Interviewer: A tyrosine, set on a strand among acidic and aliphatic residues, is the landmark of this site. The target is an ATP synthase F1 complex delta/epsilon subunit N-terminal domain-containing protein from a Candidatus Kaiserbacteria bacterium, and the binder is a nanobody, numbered sequentially along its chain.

The target sequence is: MRCVISSPTNTDTYATLRSVILPTVRGTEQVLSGHAEYITRIDSGDVRLEAEDGTVEAVPVHNAICWVSAGEVRIIL

The starting nanobody is: QVQLVESGGGLVQAGGSLRLSCAASRRLSSSYEMAWFRQAPGKEREFVAKIGWSGKFTTYGDSVKGRFTISRDNAEYLVYLQMDSLKPEDTAVYYCAAGRISPNQRIPEKYDYWGQGTQVTVSS

Predicted starting complex, target first:
């Protein structure tokens, strides 16, 4: 699966992920491949990107909308 | 404090290849990412590539995508920039930089540590 972080000026794409952990306003949500479609919001926190080998990189995100669909997590800054 | 030292710059013919290295004086924490920027005479520093702490996540500027490859060796505190299919337009001073991981960060002012730069000259 992949995570795409978009801003008005550019887009960063994180491919080949095992999971994405979102610090949503409703609480921490883990997204795996095949997750149902939904939309949520991040006020502030670390998006955790887990690679296939289990390594995790944390990306701090503020005031974003997240859309989960079709094996992709889109984060709109 | 972290010191960054670039090496591997030089003169190369168009179409050629060059590999830059950036050595860090110590290991940075997992909250840091490493980047290469470049600056041609009379221009602002331009984002070239960045690599996350794990080495798994890389991002490239549009002008170098498909030609340049960033990689790292965490055991040796090294970051590399492999530059292939070089063009005269790639002529610049190349800088290694380190800063806290930030989404979509490509702005030089957001990086905390900088090397002194290494000159790359691509002749036609």
């Amino acid at each position: 699966m992949r995570c795409v972080i978009s801003s008005p000026t550019n887009t960063d794409t994180y491919a080949t992920l095992r999971s994405v952990i979102l610090p949503t306003v409703r609480g921490t949500e883990q997204v795996l491949s095949g997750h149902a479609e939904y939309i949520t919001r991040i006020d502030s926190g670390d998006v955790r990107l887990e690679a296939e080998d289990g390594t995790v990189e944390a990306v701090p995100v503020h005031n974003a909308i997240c859309w989960v669909s079709a094996g992709e997590v889109r984060i709109i800054l | 404090q972290v010191q960054l030292v670039e090496s591997g710059g030089g003169l190369v013919q168009a179409g050629g290849s060059l590999r830059l290295s950036c050595a860090a004086s110590r290991r940075l924490s997992s909250s840091y990412e490493m980047a290469w920027f470049r600056q041609a005479p009379g221009k602002e520093r331009e984002f070239v590539a960045k690599i996350g702490w794990s080495g798994k996540f890389t991002t490239y500027g549009d002008s170098v995508k498909g030609r340049f490859t960033i990689s790292r060796d965490n055991a040796e505190y090294l970051v590399y920039l492999q530059m292939d299919s070089l063009k005269p337009e790639d002529t610049a001073v190349y800088y290694c930089a380190a800063g806290r991981i930030s989404p979509n960060q490509r702005i030089p002012e957001k990086y905390d540590y900088w090397g002194q730069g290494t000159q790359v000259t691509v002749s036609s």

How are its mutations judged?

Designer: All structures and binding effects come from computer modelling, with nothing measured. Each variant is compared with the parent sequence, meaning the best design up to that point.

Interviewer: What does Thr59Ser + Arg106Ile do?

Designer: Computed binding goes down sharply, and the nanobody cannot be placed reliably. In the parent, Arg106 in CDR3 forms a salt bridge with target Asp12, hydrogen-bonds to the Thr11 backbone and lies against Asn10. Thr59 in CDR2 only grazes Asp12. Isoleucine offers neither charge nor side-chain hydrogen bonds, so it is the likelier cause, though the pair doesn't isolate it.

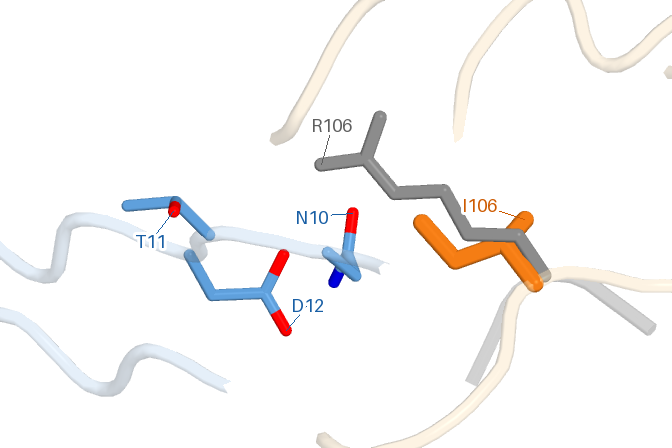
Arg106Ile is shown near target Asn10, Thr11 and Asp12, with the old side chain gray, the new one orange and target residues blue. Dashes in these pictures mark polar contacts in a single prediction; the text counts only contacts that most of the models share.

Interviewer: And Pro103Tyr + Arg106Lys, both in CDR3?

Designer: That comes out far behind in the prediction, with no dependable bound structure. Pro103 nestles among target Ile5, Val59, Pro60 and Leu77, where tyrosine may be too bulky. Lysine keeps the charge at 106 but lacks arginine's broad hydrogen-bonding head. Either mutation could be responsible.

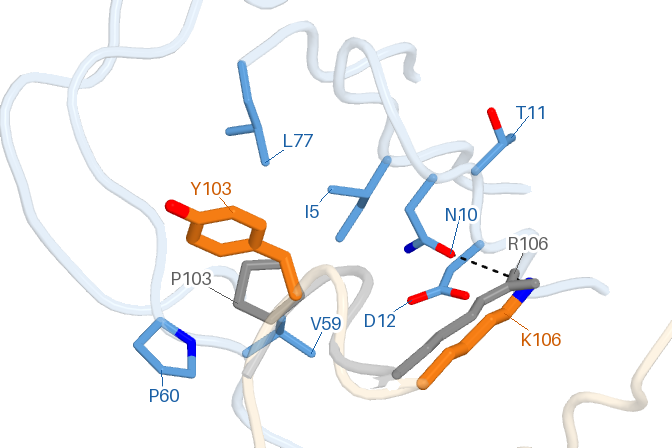
Pro103Tyr + Arg106Lys is shown with target Ile5, Asn10, Asp12, Val59, Pro60 and Leu77.

Interviewer: What about Phe57Tyr + Thr59Ser in CDR2?

Designer: Predicted binding is much weaker, and the new contacts are unresolved. The binder's Phe57 rests against target Tyr14, Leu17, Leu49 and Glu57. An added hydroxyl may be costly to bury in that largely nonpolar patch, but Thr59Ser could contribute too.

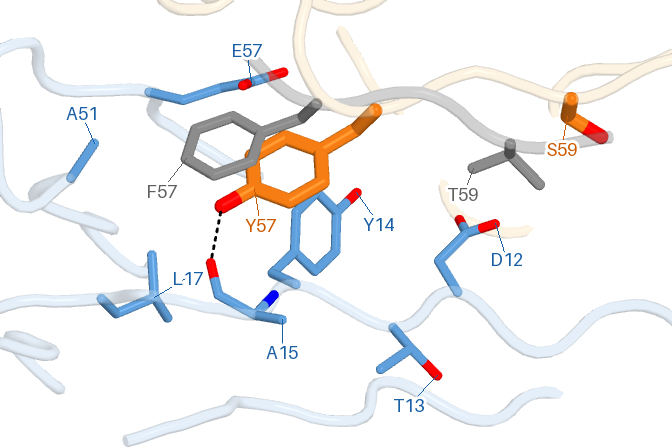
Phe57Tyr + Thr59Ser is shown with target Asp12, Tyr14, Leu17 and Glu57.

Interviewer: How does Thr59His fare?

Designer: The modelled interaction gets stronger. Where threonine only brushes target Asp12, histidine lies against both Asp12 and Tyr14 and hydrogen-bonds to the Thr13 backbone. Its polar ring seems to span a gap that the shorter side chain leaves open. His59 joins the parent sequence.

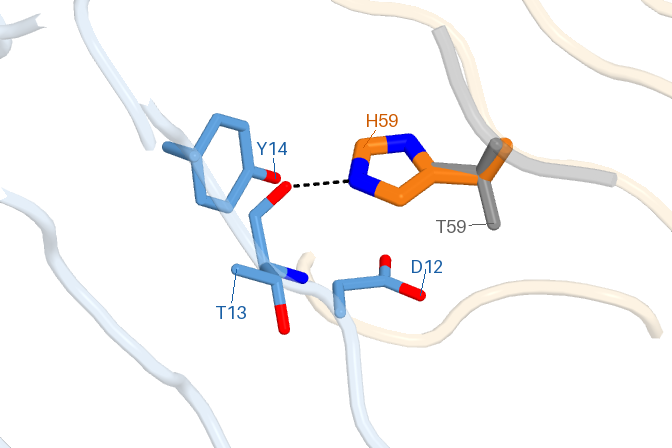
Thr59His is shown beside target Asp12, Thr13 and Tyr14.

Interviewer: What happens with His59Thr + Arg106Asn?

Designer: The predicted effect is strongly negative, leaving no trustworthy pose. This gives up the histidine contacts, but it also amounts to the starting design with only Arg106Asn. Since that design does dock, the result points to Arg106. Asparagine is shorter and neutral, so it cannot form the salt bridge to target Asp12.

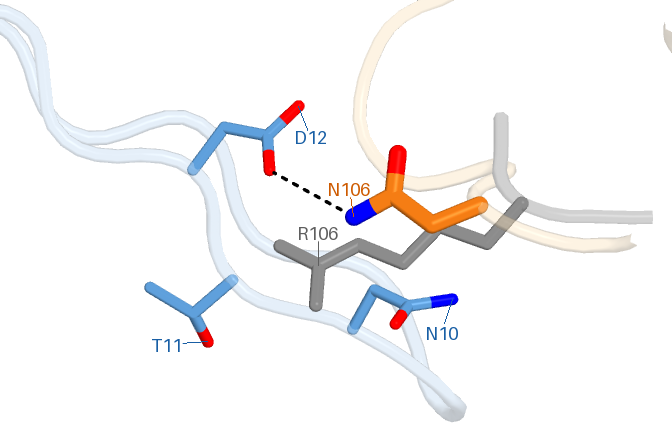
Arg106Asn is shown beside target Asn10, Thr11 and Asp12.

Interviewer: And Pro103Lys by itself?

Designer: Computed binding goes far down, and the docking becomes uncertain. Compact proline sits against target Ile5, Val59, Pro60 and Leu77. A long, charged side chain probably suits neither the space nor the hydrophobic surroundings.

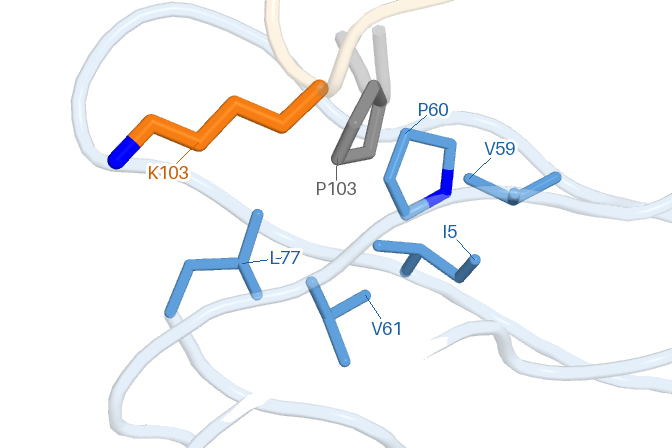
Pro103Lys is shown among target Ile5, Val59, Pro60 and Leu77.

Interviewer: What does Phe57Ile give?

Designer: Much weaker predicted binding, without a settled placement. Isoleucine is still hydrophobic, so that property alone appears insufficient. Its branched shape probably cannot reproduce the ring's fit against target Tyr14, Leu17 and Leu49.

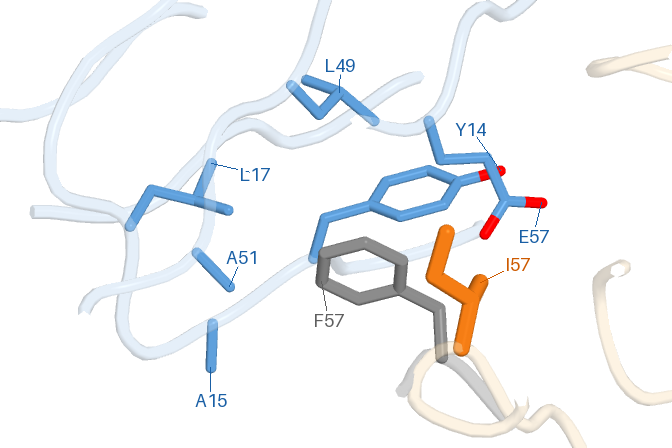
Phe57Ile is laid onto the earlier design's pose, near target Tyr14, Leu17 and Leu49.

Interviewer: How about Ser54Gln + Ile101Tyr?

Designer: The modelled interaction gets far weaker. In the parent, Ser54 in CDR2 hydrogen-bonds to target Glu57, while Ile101 in CDR3 leans on Glu57, Val59 and Pro60. Both replacements are larger and might crowd that strand, but there is no reliable structure to show which matters.

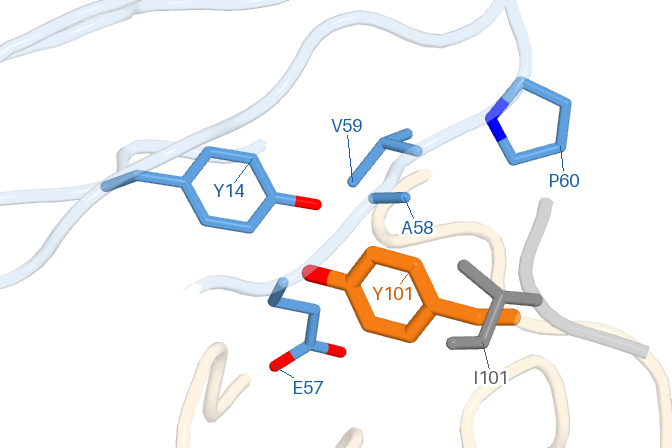
Ile101Tyr is laid onto the earlier design's pose, near target Glu57, Val59 and Pro60.

Interviewer: Where does Trp53Ser + His59Thr land?

Designer: It comes out behind in the prediction, though it still docks. Trp53 in CDR2 has a backbone hydrogen bond to target Glu57, whereas serine hardly reaches that residue. Threonine at 59 loses the contacts with target Thr13 and Tyr14 and merely skims Asp12. Undoing the histidine gain may explain the drop, so tryptophan's share is unclear.

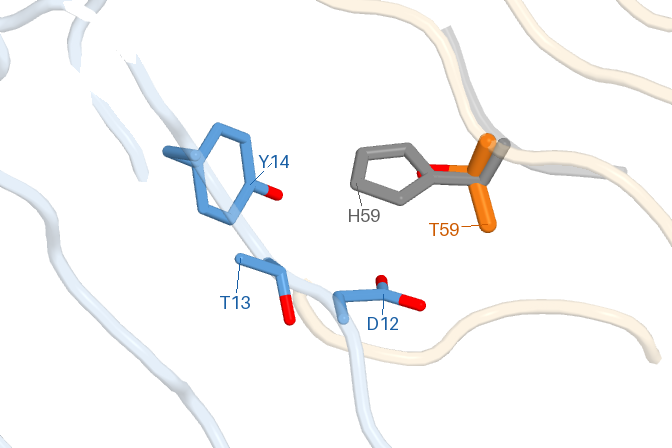
His59Thr is shown beside target Asp12, Thr13 and Tyr14.

Interviewer: What is the result for Phe57Leu + Arg106Lys?

Designer: A large negative predicted effect, with no clear binding mode. The swaps look conservative, but one removes the ring next to target Tyr14 and the other replaces the guanidinium group at target Asp12. This variant can't separate them.

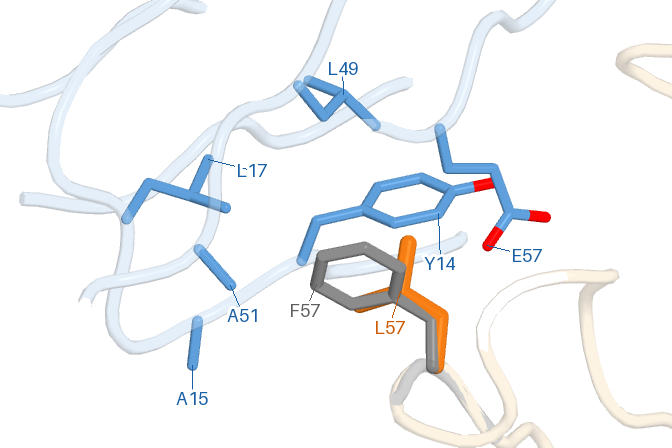
Phe57Leu is laid onto the earlier design's pose, near target Tyr14, Leu17 and Leu49.

Interviewer: And Phe57Leu alone?

Designer: Predicted binding is again much weaker, and the pose is unreliable even with Arg106 intact. Leucine is therefore enough to do the damage. As with isoleucine, I infer that an aliphatic chain covers target Tyr14, Leu17 and Leu49 less well than a flat ring.

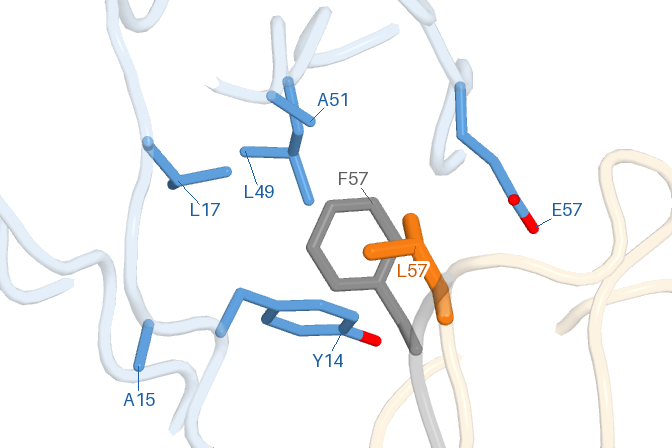
Phe57Leu is shown with target Tyr14, Leu17, Leu49 and Glu57.

Interviewer: What comes of Lys56Arg + Pro103Ala?

Designer: Computed binding goes up. Arg56 in CDR2 keeps lysine's salt bridge to target Asp53 and rests against Ala51 instead of Thr55. Ala103 trades proline's hydrophobic contacts for a backbone-to-backbone hydrogen bond with target Pro60, plausibly because alanine has the amide hydrogen that proline lacks.

Elsewhere, the binder's Ser54 gains packing and a backbone hydrogen bond with target Glu57, while its Asn104 loses a backbone hydrogen bond to target Asp12. Neither mutation can take sole credit, and both are carried forward.

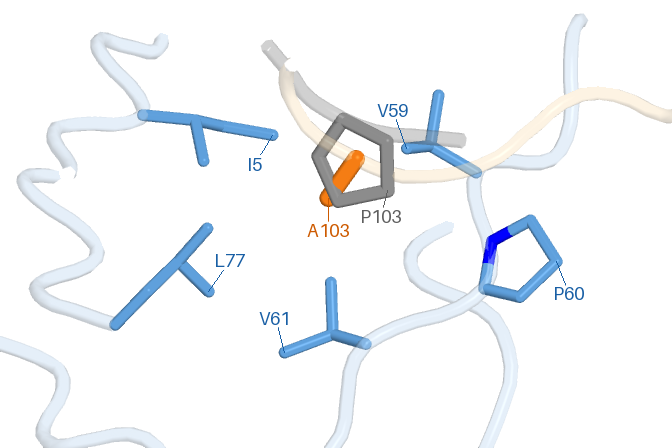
Pro103Ala is shown among target Ile5, Val59, Pro60 and Leu77.

Interviewer: How does Phe57Lys compare with that parent?

Designer: It falls far behind in the prediction, with no convincing placement. Phenylalanine here touches target Tyr14, Leu17 and Glu57. Lysine could in principle pair with the glutamate, but that apparently doesn't repay losing the ring and putting a charge beside nonpolar groups.

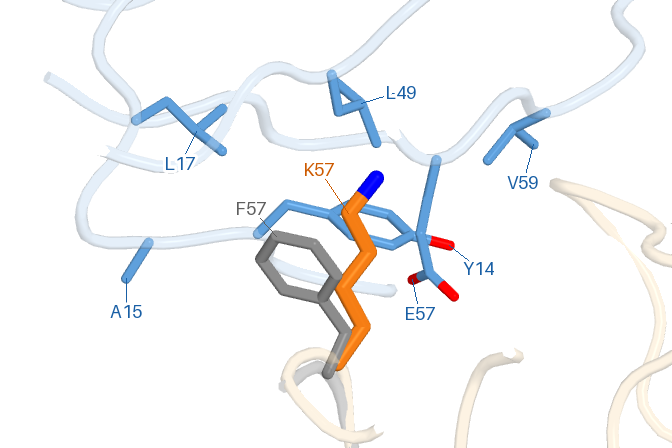
Phe57Lys is laid onto the earlier design's pose, near target Tyr14, Leu17 and Glu57.

Interviewer: And Arg56Phe + Phe57Tyr?

Designer: The modelled interaction gets much weaker, and its geometry is uncertain. Phenylalanine at 56 cannot keep the salt bridge to target Asp53, and tyrosine at 57 again brings a hydroxyl toward the patch around target Leu17. Both variants with Phe57Tyr fare badly, but each has a second mutation, so the hydroxyl remains only a suspect.

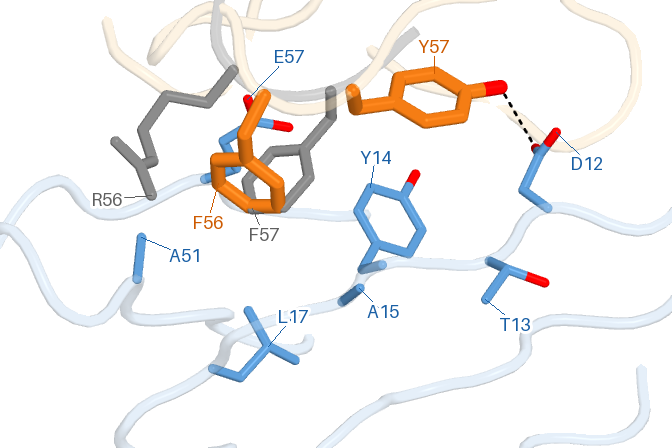
Arg56Phe + Phe57Tyr is shown with target Tyr14, Leu17, Ala51 and Glu57.

Interviewer: What about Ser54Gly + Arg106Asn?

Designer: Computed binding goes down steeply, and no dependable complex emerges. Glycine removes the side chain next to target Glu57 and may loosen CDR2. Asparagine replaces an arginine that hydrogen-bonds to target Asn10 and pairs with Asp12. Given the earlier Arg106Asn result, that loss could suffice, so this says little about glycine.

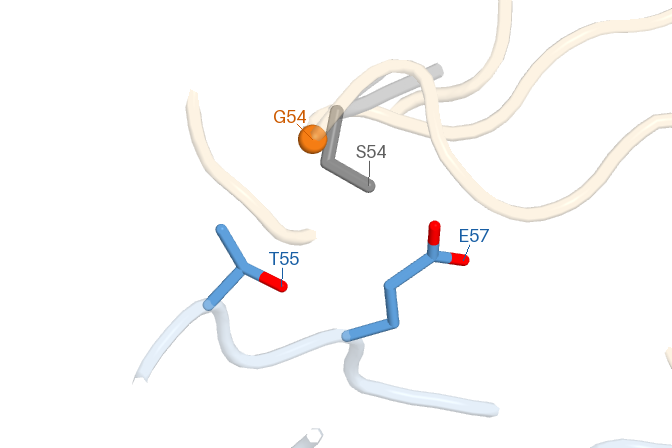
Ser54Gly is shown beside target Thr55 and Glu57.

Interviewer: How does Ser30Lys + Gly52Tyr do?

Designer: It comes out ahead in the prediction. Gly52 in CDR2 scarcely meets target Glu57, whereas tyrosine hydrogen-bonds to target Tyr14 and fits against Tyr14, Glu57 and Val59. In CDR1, Ser30 has no lasting contact, and lysine only grazes target Glu57. The contacts suggest that tyrosine fills unused space, though its effect isn't isolated.

The binder's neighbouring residues adjust. His59 moves its hydrogen bond from the target's Thr13 backbone to Tyr14, while Trp53 loses its backbone hydrogen bond to target Glu57 and Ser54 its packing there. Both mutations enter the parent sequence.

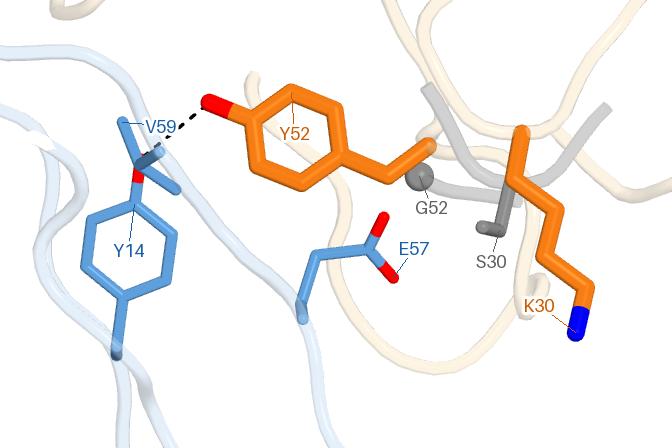
Ser30Lys + Gly52Tyr is shown with target Tyr14, Glu57 and Val59.

Interviewer: What does Tyr52Gln + His59Arg do?

Designer: Its predicted effect is heavily negative, and the new contacts can't be assigned. Both parent rings touch target Tyr14 and hydrogen-bond to it. Glutamine and arginine can also form hydrogen bonds, but their flexible chains may lack the shape to hold that arrangement.

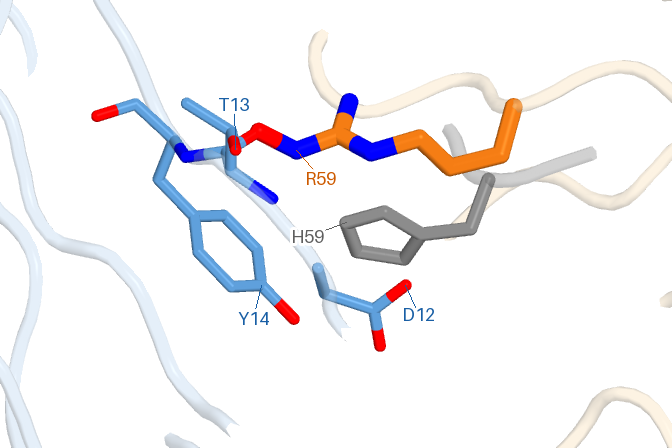
His59Arg is shown beside target Asp12, Thr13 and Tyr14.

Interviewer: And His59Met + Ile101Tyr?

Designer: Predicted binding is far weaker, with the placement again in doubt. Methionine cannot replace histidine's hydrogen bond to target Tyr14, and tyrosine may be too large where Ile101 meets target Val59 and Pro60. Ile101Tyr appears only alongside other mutations, so its own cost is unknown.

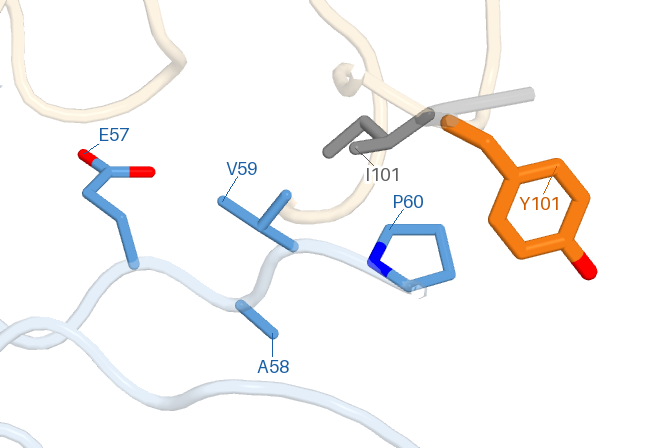
Ile101Tyr is shown beside target Glu57, Ala58, Val59 and Pro60.

Interviewer: Which design is best overall?

Designer: The one carrying Ser30Lys + Gly52Tyr + Lys56Arg + Thr59His + Pro103Ala. Its predicted binding is far stronger than the starting design's, and its interface is modelled with confidence.

Its sequence is: QVQLVESGGGLVQAGGSLRLSCAASRRLSKSYEMAWFRQAPGKEREFVAKIYWSGRFTHYGDSVKGRFTISRDNAEYLVYLQMDSLKPEDTAVYYCAAGRISANQRIPEKYDYWGQGTQVTVSS

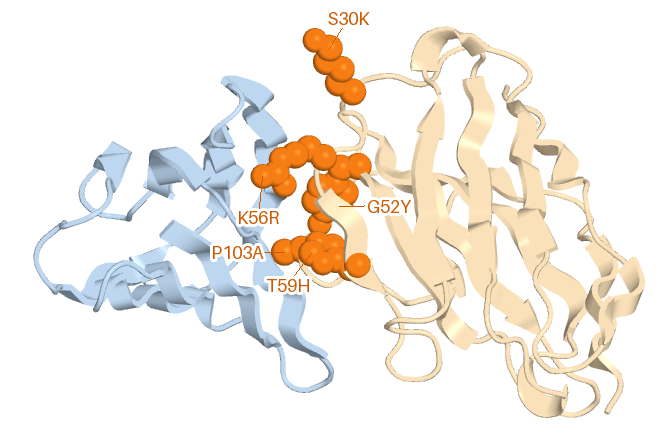
The whole final complex is shown with the target pale blue, the binder pale orange and side chains that differ from the start as orange spheres.

Interviewer: So what does this target want from a binder?

Designer: The predictions favor rings around target Tyr14. The binder's Phe57 covers it along with Leu17 and Leu49, while Tyr52 and His59 add packing and hydrogen bonds. They also favor positive partners for the target's aspartates, with Arg106 at Asp12 and Arg56 at Asp53, where lysine also makes the salt bridge.

Along the target strand from Glu57 to Pro60, the favored binder residues are modest in size: Ser54 for a hydrogen bond, Ile101 for nonpolar contact and Ala103 for backbone pairing. The binder's Asn104 hydrogen-bonds to target Asn10 and the Ile5 backbone, though no variant tests it.

The clearest things to avoid are aliphatic or charged replacements for Phe57, such as leucine, isoleucine or lysine, along with lysine at 103 and the loss of Arg106. Tyrosine at 57, 101 or 103 also looks unfavorable, but that evidence comes only from paired mutations.